Supplementary note: side-chain replacements in a nanobody directed at a DUF4258 domain-containing protein

The target is a DUF4258 domain-containing protein from Bacillaceae.

Target sequence: MKGKKKEIIKQIQKVLLNKDGIIRVGKHTKDHFIDRGYVRGDIVRCILSGQLNEVQIGWNFRLEKYTPKFVIEGKDLDDNPMVVVLSQDMENIYSVVTIMPPHDRSRFKNCI

Starting nanobody: EVQLVESGGGLVQAGGSLRLSCVASGIDFSTRKMAWYRQPPGNERDWVATIYFDATLYADSVKGRFTVSRDNAKNTLYLQMNSLEPEDTATYYCWDGNTQIWGQGTLVTVSS

The predicted pose of the binder on its target:
């Protein structure tokens, strides 16, 4: 399974670095991560620097069926750990299903 | 207005090295998908390398010989080309993924 996970993440990264590669972020997800201080660059860096942790099965609202979800552990723009969950909507398009912020809240202490 | 200006092209012998530069104005490089393409004489424009944040991807034909990098303080994209072959002869173009604009190109000629 380890060799297949490495191949899958390399393929996701190759798609995203291609001219036509797209990451979709829905309005609800976008509003949620802005409130937590994440920007699109954090998501992209996480995916491009990351490792595939696991593949889950989940409901894809766009395709109206159960599809693989790719759980990617990587780093945000500040080199903090971050998890991004992707689904593939089309050959060149991935959607962000969810984002998991860092566990250590000391980073956000001064924002309030 | 976004402008991309390539430089550093020229005549070089096979086995030699050359560094191309692409200076941009009107954009901030640090967060953008940027790429190098090349157009051999009489042929279509081919993808060479992409950089997006600190992630890079290369065409198989140049992997291990070419290195893409950038200096965000100078808004400059680089392509370091080593172990050049006659098949590397082409006009090299800088590309910005957000605006999808091209530079005017810089000619590289590799002689045997």
């Amino acid at each position: 399974m380890k060799g297949k996970k490495k191949e899958i993440i390399k393929q996701i990264q190759k798609v995203l670095l291609n001219k036509d590669g797209i990451i979709r972020v829905g309005k609800h997800t976008k509003d949620h991560f802005i409130d937590r201080g994440y920007v699109r660059g954090d998501i992209v860096r996480c995916i491009l620097s990351g490792q595939l942790n696991e593949v889950q099965i989940g409901w894809n609202f766009r395709l109206e069926k159960y599809t693989p979800k790719f759980v990617i552990e990587g780093k945000d723009l500040d080199d903090n750990p971050m998890v991004v969950v992707l689904s593939q909507d089309m050959e060149n398009i991935y959607s962000v299903v969810t984002i998991m912020p860092p566990h250590d809240r000391s980073r956000f202490k001064n924002c309030i | 207005e976004v402008q991309l200006v390539e430089s550093g092209g020229g005549l070089v012998q096979a086995g030699g090295s050359l560094r191309l530069s692409c200076v941009a104005s009107g954009i901030d490089f640090s967060t953008r998908k940027m790429a190098w393409y090349r157009q051999p004489p009489g042929n279509e424009r081919d993808w060479v390398a992409t950089i997006y944040f600190d992630a890079t991807l290369y065409a198989d034909s140049v992997k291990g010989r070419f290195t893409v990098s950038r200096d965000n303080a100078k808004n400059t994209l680089y392509l370091q080309m080593n172990s050049l072959e006659p098949e590397d002869t082409a006009t090299y173009y800088c590309w910005d993924g957000n605006t999808q604009i091209w530079g005017q190109g810089t000619l590289v000629t590799v002689s045997s």

Every structure and every binding effect described here is a computed prediction, not a measurement.

1. Mutant L57I; the predicted target binding is diminished. Leu57 (counted sequentially along the chain, not by an antibody scheme) lies in the binder's CDR2, where it rests against Lys14 and Leu17 of the target. For Ile57 the model gives no dependable placement, so its contacts cannot be read. Isoleucine matches leucine in size and polarity but branches differently, which suggests that shape matters here. The working design keeps Leu57.

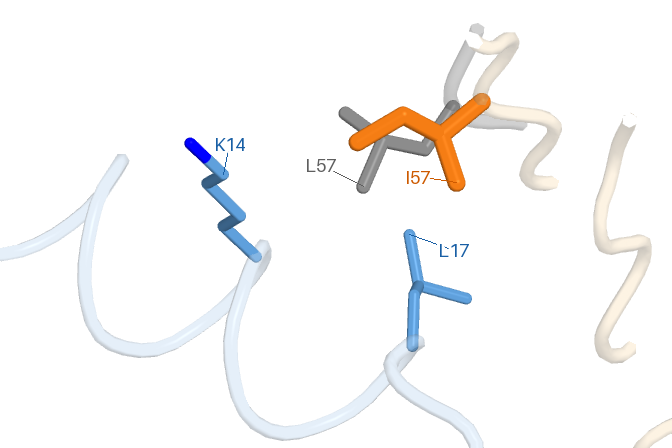
Close-up of L57I with target residues Lys14 and Leu17; the old side chain is gray, the new one orange and the target blue. In every panel, a dashed line is a polar contact in that particular model; the text counts only contacts that most of the models share.

2. The effect of Y52A on target engagement is a predicted reduction relative to the working design. Tyr52, also in CDR2, lies against the target's Leu17, Val44 and Leu48, a nonpolar patch well suited to an aromatic ring. The variant's pose is too uncertain to show what Ala52 touches. Alanine is probably too small to cover that patch. Tyr52 stays.

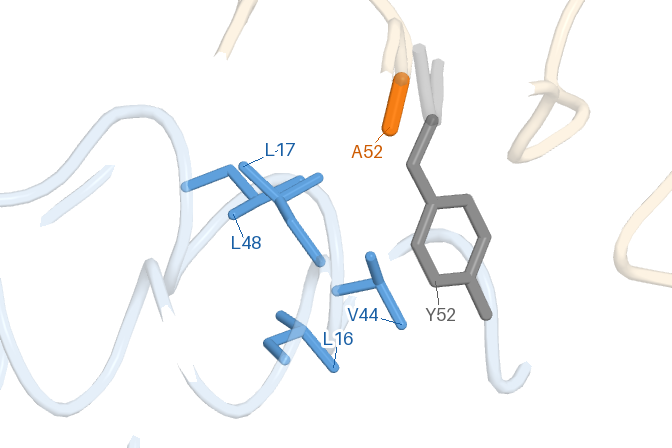
Close-up of Y52A with target residues Leu16, Leu17, Val44 and Leu48.

3. According to the prediction, the F53V variant binds the target far better than the working design. Phe53 of CDR2 contacts Gly41, Val44 and Leu77 of the target; Val53 instead contacts Val44 and Arg45. Elsewhere in the binder, Thr31 now meets Leu77, and the Lys33 side chain adds a hydrogen bond to the backbone of Gly21. The smaller valine may let the neighboring loops sit closer. F53V is carried forward into the working design.

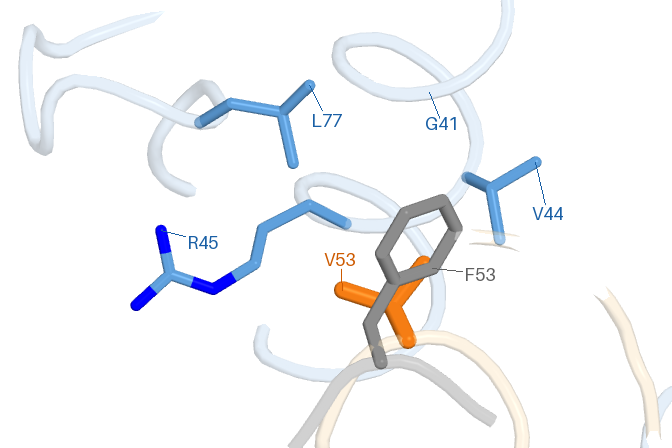
Close-up of F53V with target residues Gly41, Val44, Arg45 and Leu77.

4. As a result of L57Y, predicted affinity decreases sharply. In the working design, Leu57 touches only Leu17 of the target. The model does not place the Tyr57 variant reliably, so no replacement contact can be named. Tyrosine is larger than leucine and carries a polar hydroxyl, and either property could be poorly tolerated beside Leu17. Leu57 is retained.

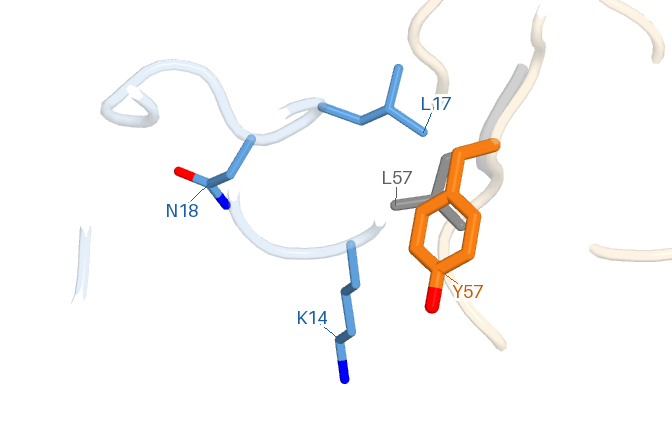
Close-up of L57Y with target residues Lys14, Leu17 and Asn18.

5. In the modelled complex with the target, the Y52R variant binds much less favorably than the working design. Tyr52 still covers Leu17, Val44 and Leu48 of the target before the change. With Arg52 the binding mode is no longer predicted with confidence. The likely difficulty is charge: arginine brings a positive group to a patch of nonpolar side chains that offers it no partner. The replacement is not carried forward.

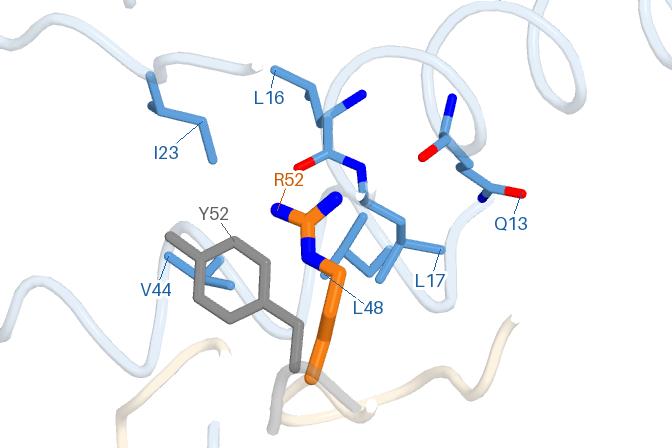
Close-up of Y52R, with the variant laid onto the earlier design's pose and target residues Gln13, Leu16, Leu17, Ile23, Val44 and Leu48 drawn.

6. Mutant Y52V/W95L; the predicted target binding is strongly diminished. Tyr52 covers Leu17, Val44 and Leu48 of the target, while Trp95, in CDR3, lies against the target's Lys19. Neither new side chain has a trustworthy position in the model. Both replacements give up an aromatic ring for a smaller aliphatic group, which plausibly reduces coverage, but the pair does not show which loss matters more. The working design retains Tyr52 and Trp95.

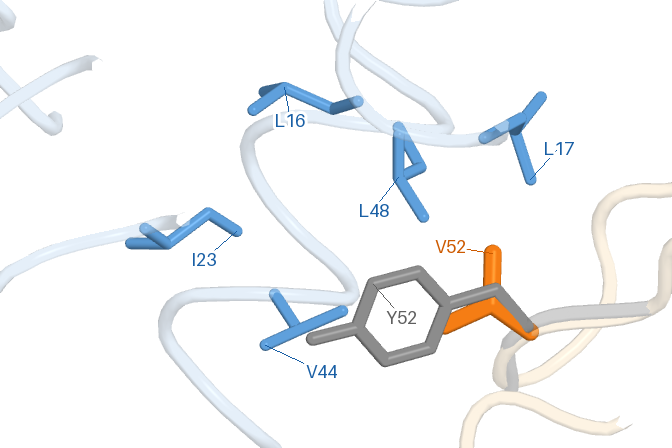
Close-up of Y52V from the Y52V/W95L design, laid onto the earlier design's pose, with target residues Leu16, Leu17, Ile23, Val44 and Leu48.

7. The effect of T50P on target engagement is a large predicted reduction relative to the working design. Thr50, at the start of the CDR2 contacts, lies against Leu17 of the target. The Pro50 variant yields no reliable pose. Proline lacks threonine's hydroxyl and stiffens the chain, so it may disturb the loop as well as the contact itself. Thr50 remains.

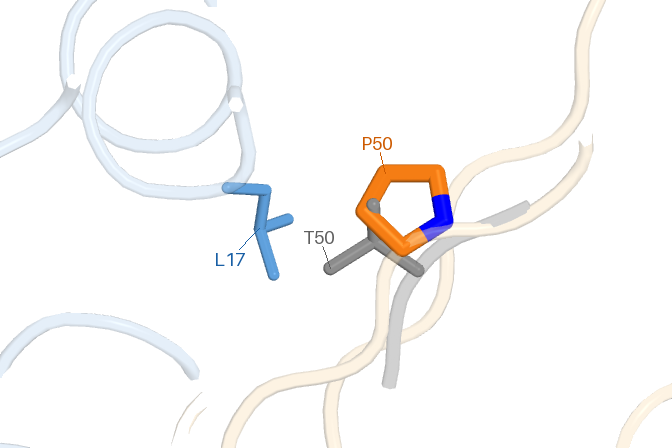
Close-up of T50P, with the variant laid onto the earlier design's pose and target residue Leu17 drawn.

8. According to the prediction, the K33N/T50W variant binds the target worse than the working design. Lys33, in CDR1, lies against Leu17 of the target, and its side chain hydrogen-bonds to the backbone of Leu16, Asn18 and Gly21; Thr50 also touches Leu17. In the variant the binder adopts a different pose: Asn33 hydrogen-bonds to Gln88, and Trp50 meets Val55, Pro68 and Phe70. A bulky tryptophan probably does not fit the space threonine occupied, though the pair leaves the two effects unseparated. Both original residues stay.

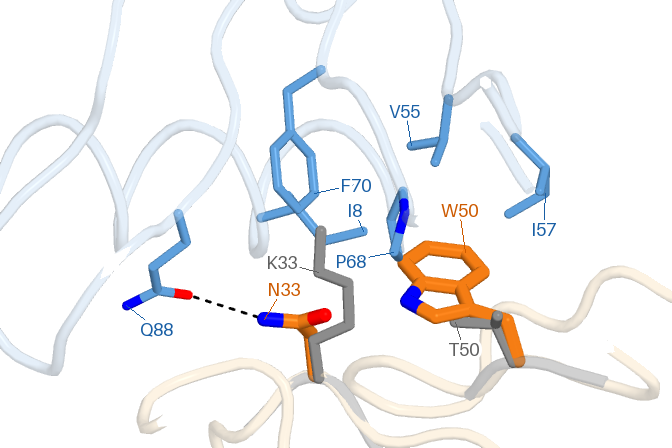
Close-up of K33N/T50W, with the old binder laid onto the new pose and target residues Ile8, Val55, Ile57, Pro68, Phe70 and Gln88 drawn.

9. As a result of W95Q, predicted affinity decreases. Trp95 of CDR3 lies against Lys19 of the target, whereas Gln95 makes only marginal contact with it. Glutamine is smaller and has no aromatic ring, so it probably loses both contact area and the favorable pairing of a ring with a positively charged side chain. Trp95 is kept in the working design.

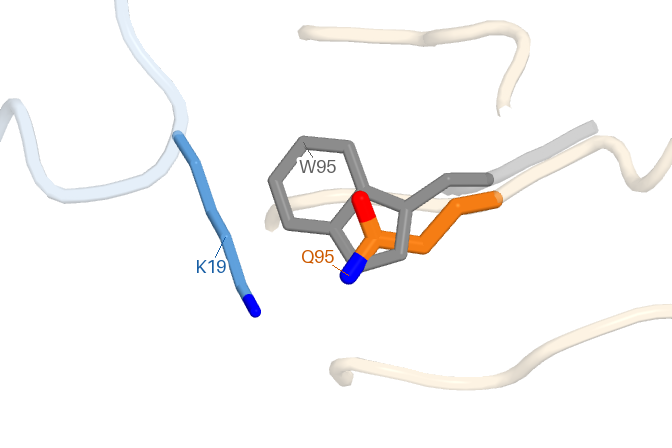
Close-up of W95Q with target residue Lys19.

10. In the modelled complex with the target, the A55T/T56S variant binds much less favorably than the working design. Both positions are in CDR2. Ala55 sits against Leu17 and Leu48 of the target, while Thr56 only grazes Leu17. The variant's placement is too uncertain for its contacts to be described. Threonine adds bulk and a hydroxyl at the closer position, a plausible source of trouble, but T56S was not tested separately. Neither replacement is adopted.

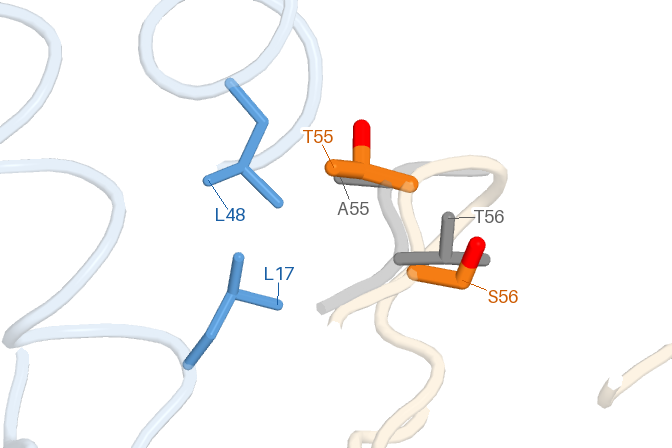
Close-up of A55T/T56S with target residues Leu17 and Leu48.

11. Mutant V53A; the predicted target binding is strongly diminished. Val53, which entered with F53V, touches the target's Val44 and Arg45. No confident position is available for Ala53. Alanine is nonpolar like valine but smaller, so it probably leaves this contact underfilled. Since phenylalanine also ranks below valine here, the predictions point to an intermediate size. Val53 stays.

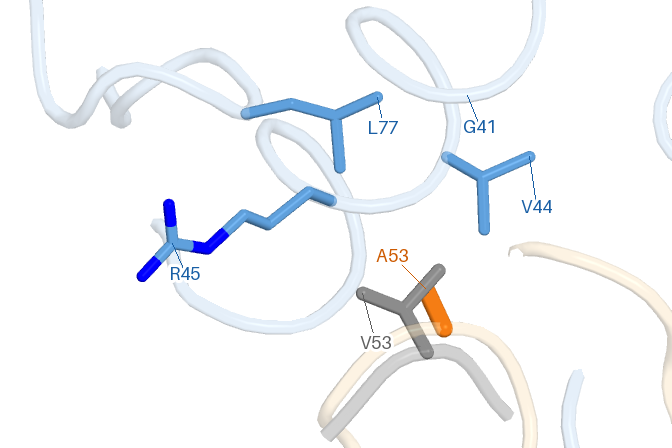
Close-up of V53A with target residues Gly41, Val44, Arg45 and Leu77.

12. The effect of N98D on target engagement is a predicted improvement relative to the working design. Residue 98 is in CDR3, and neither Asn98 nor Asp98 holds a steady contact with the target. The replacement exchanges a neutral polar side chain for a negatively charged one of similar size, but the contacts do not explain the gain. N98D joins F53V in the working design.

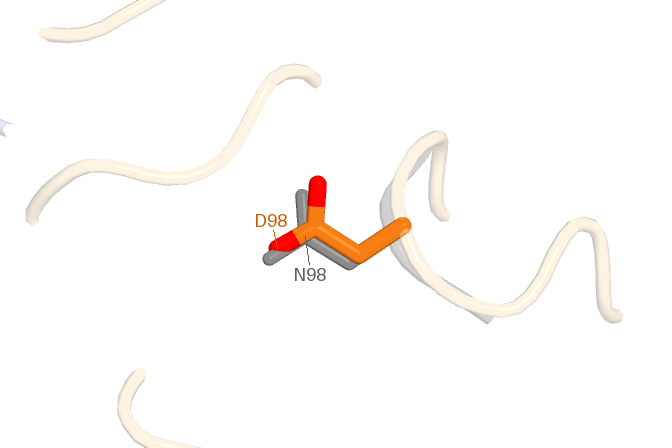
Close-up of N98D, with no target residue near enough to be drawn.

13. According to the prediction, the K33R/T50A variant binds the target far worse than the working design. The Lys33 side chain hydrogen-bonds to the backbone of Leu16, Asn18 and Gly21 and lies against Leu17; the Thr50 side chain hydrogen-bonds to the backbone of Leu17 and touches that residue too. The variant has no dependable pose. Alanine cannot form threonine's side-chain hydrogen bond, and arginine, though still positive, is bulkier than lysine. Either could contribute, and the pair does not separate them. Lys33 and Thr50 are retained.

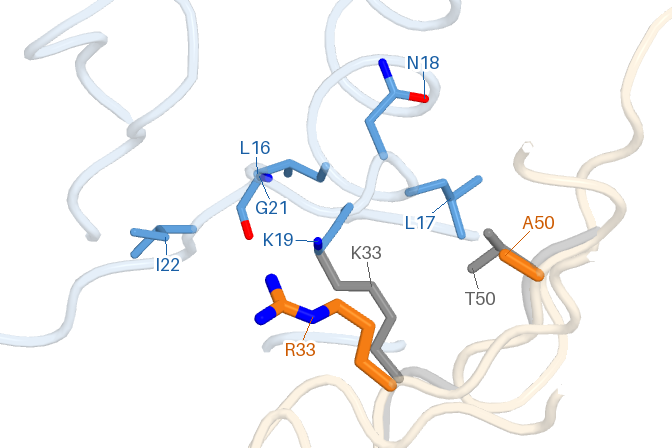
Close-up of K33R/T50A, with the variant laid onto the earlier design's pose and target residues Leu16, Leu17, Asn18, Lys19, Gly21 and Ile22 drawn.

14. As a result of Y52L/A55S, predicted affinity decreases sharply. Tyr52 now reaches Leu17, Ile23, Val44 and Leu48 of the target, and Ala55 lies against Leu48. Neither Leu52 nor Ser55 can be placed with confidence. Leucine keeps the nonpolar character but not the aromatic ring, while serine puts a hydroxyl beside a leucine; either may be unfavorable, and the result cannot be assigned to one of them. The working design is unchanged.

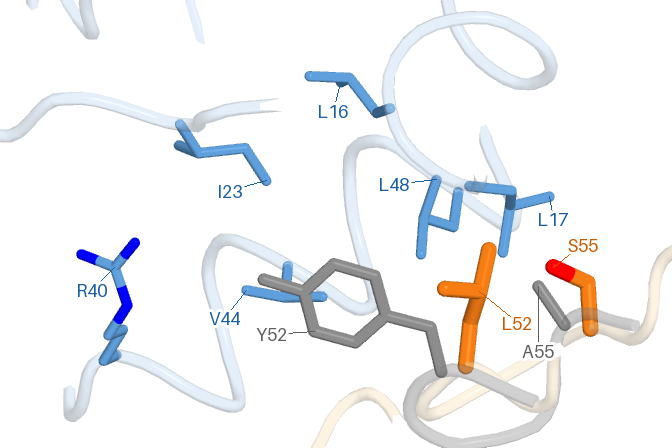
Close-up of Y52L/A55S, with the variant laid onto the earlier design's pose and target residues Leu16, Leu17, Ile23, Arg40, Val44 and Leu48 drawn.

15. In the modelled complex with the target, the T31D/Y52W variant binds more favorably than the working design. Thr31, in CDR1, touches Gly41 of the target; Asp31 instead contacts Arg40, forming a salt bridge through its side chain and a hydrogen bond through its backbone. Tyr52 covers Leu17, Ile23, Val44 and Leu48, and Trp52 covers Leu16, Ile23, Val44 and Leu48. Asp98 also gains a salt bridge with Arg40. Opposite charges probably help at Arg40, and the larger ring suits the nonpolar patch, but the shares of the two replacements are unknown. Both are carried forward.

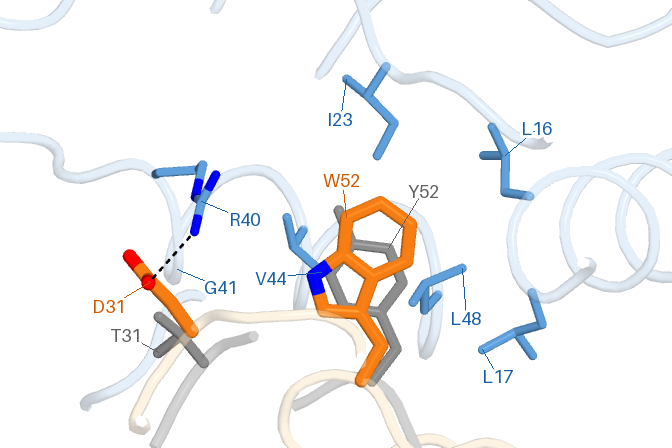
Close-up of T31D/Y52W with target residues Leu16, Leu17, Ile23, Arg40, Gly41, Val44 and Leu48.

16. Mutant D31S/L57W; the predicted target binding is strongly diminished. Ser31 loses Asp31's salt bridge and backbone hydrogen bond to the target's Arg40 and makes only slight contact with Gly41. Trp57 touches Lys14 and Leu17, where Leu57 touched Leu17 alone. Nearby, Thr50 loses its contact and hydrogen bond with Leu17, and Ala55 also comes away from that residue. Lost charge pairing and excess bulk are both plausible causes, which this pair cannot separate. Asp31 and Leu57 stay.

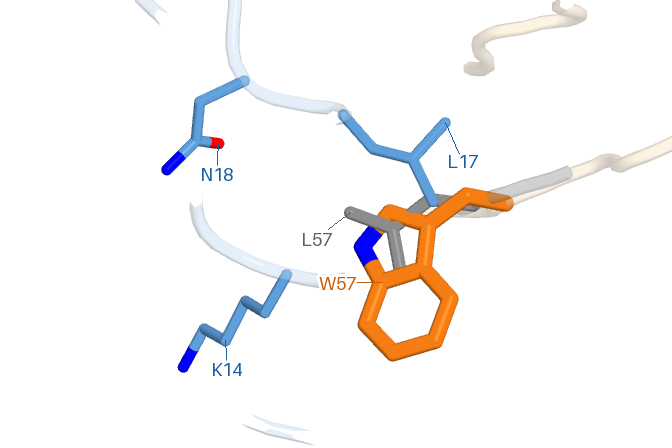
Close-up of L57W from the D31S/L57W design, with target residues Lys14, Leu17 and Asn18.

17. The effect of D28E on target engagement is predicted to be nil: the variant is comparable to the working design. Residue 28 is in CDR1, and neither Asp28 nor Glu28 makes a steady contact with the target. Glutamate keeps the negative charge and is only slightly longer, so a neutral result is unsurprising away from the interface. The working design keeps Asp28.

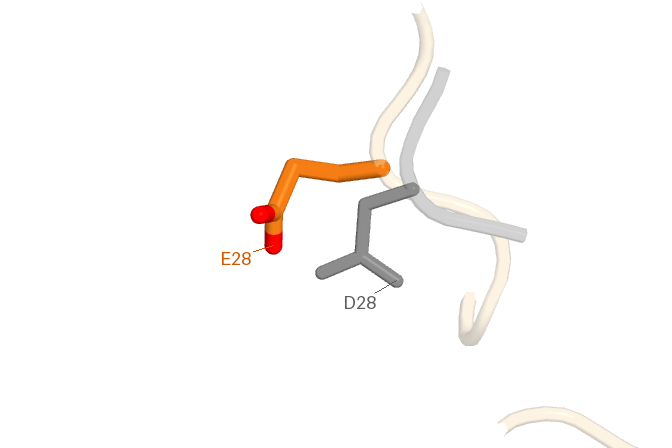
Close-up of D28E, with no target residue near enough to be drawn.

18. According to the prediction, the D54Q variant binds the target worse than the working design. Asp54 of CDR2 forms a salt bridge with Arg45 of the target. Gln54 still reaches Arg45, touching it and making a hydrogen bond, but it is neutral. The loss of charge pairing probably outweighs the contact that remains. Asp54 is retained.

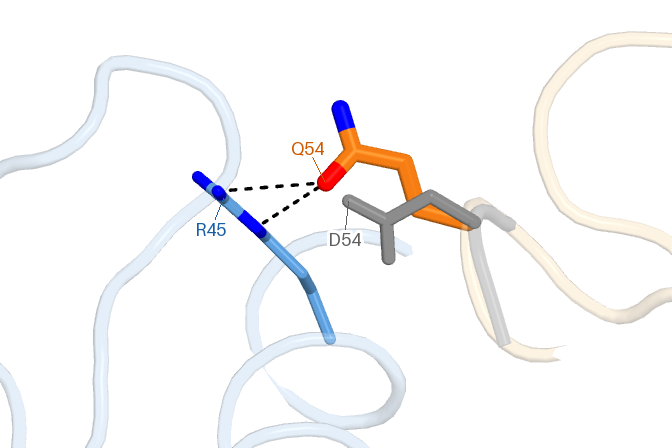
Close-up of D54Q with target residue Arg45.

The best design overall is therefore the one carrying T31D/Y52W/F53V/N98D, predicted to bind far better than the starting nanobody.

Final nanobody: EVQLVESGGGLVQAGGSLRLSCVASGIDFSDRKMAWYRQPPGNERDWVATIWVDATLYADSVKGRFTVSRDNAKNTLYLQMNSLEPEDTATYYCWDGDTQIWGQGTLVTVSS

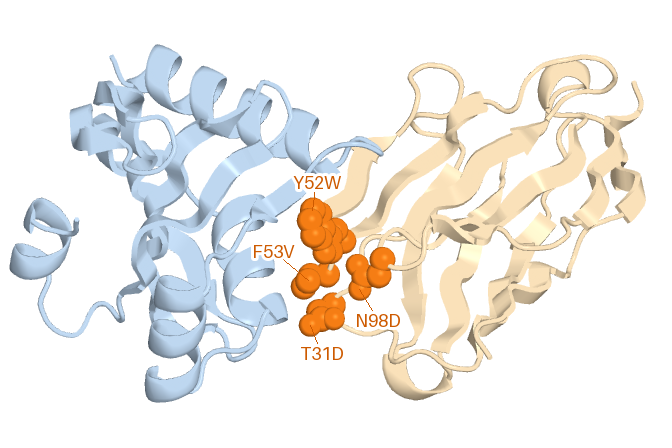
The whole final complex, with the target pale blue, the binder pale orange and the side chains that differ from the start shown as orange spheres.

What this target wants from a binder, as far as the predictions go, is a closely fitted CDR2 flanked by well-placed charges. At position 52 they favor a large aromatic side chain over the target's Leu16, Ile23, Val44 and Leu48. Alanine and arginine each fare worse there, and valine and leucine do so in pairs; tryptophan's advantage over tyrosine is seen only together with T31D. Position 53 favors valine over both the larger phenylalanine and the smaller alanine. Position 57 favors leucine: isoleucine and tyrosine each rank lower, as does tryptophan when combined with D31S.

Acidic side chains are favored where the target presents arginine: Asp54 toward Arg45, and Asp31 and Asp98 toward Arg40. The evidence for Asp31 comes only from paired replacements, and N98D ranks higher before any contact accounts for it. Trp95 is favored against Lys19 over glutamine, and over leucine in a pair.

Lys33 and Thr50 are best left in place for their hydrogen bonds to the target's backbone around Leu16 to Gly21. Proline at 50 is clearly disfavored, while the other changes at these two positions were made together. Small, nonpolar Ala55 also appears preferable to threonine or serine, though both were tested only in pairs. The predictions advise against positive charge or lost aromatic surface at 52, altered size at 53, altered shape at 57, and loss of the negative charge at 54.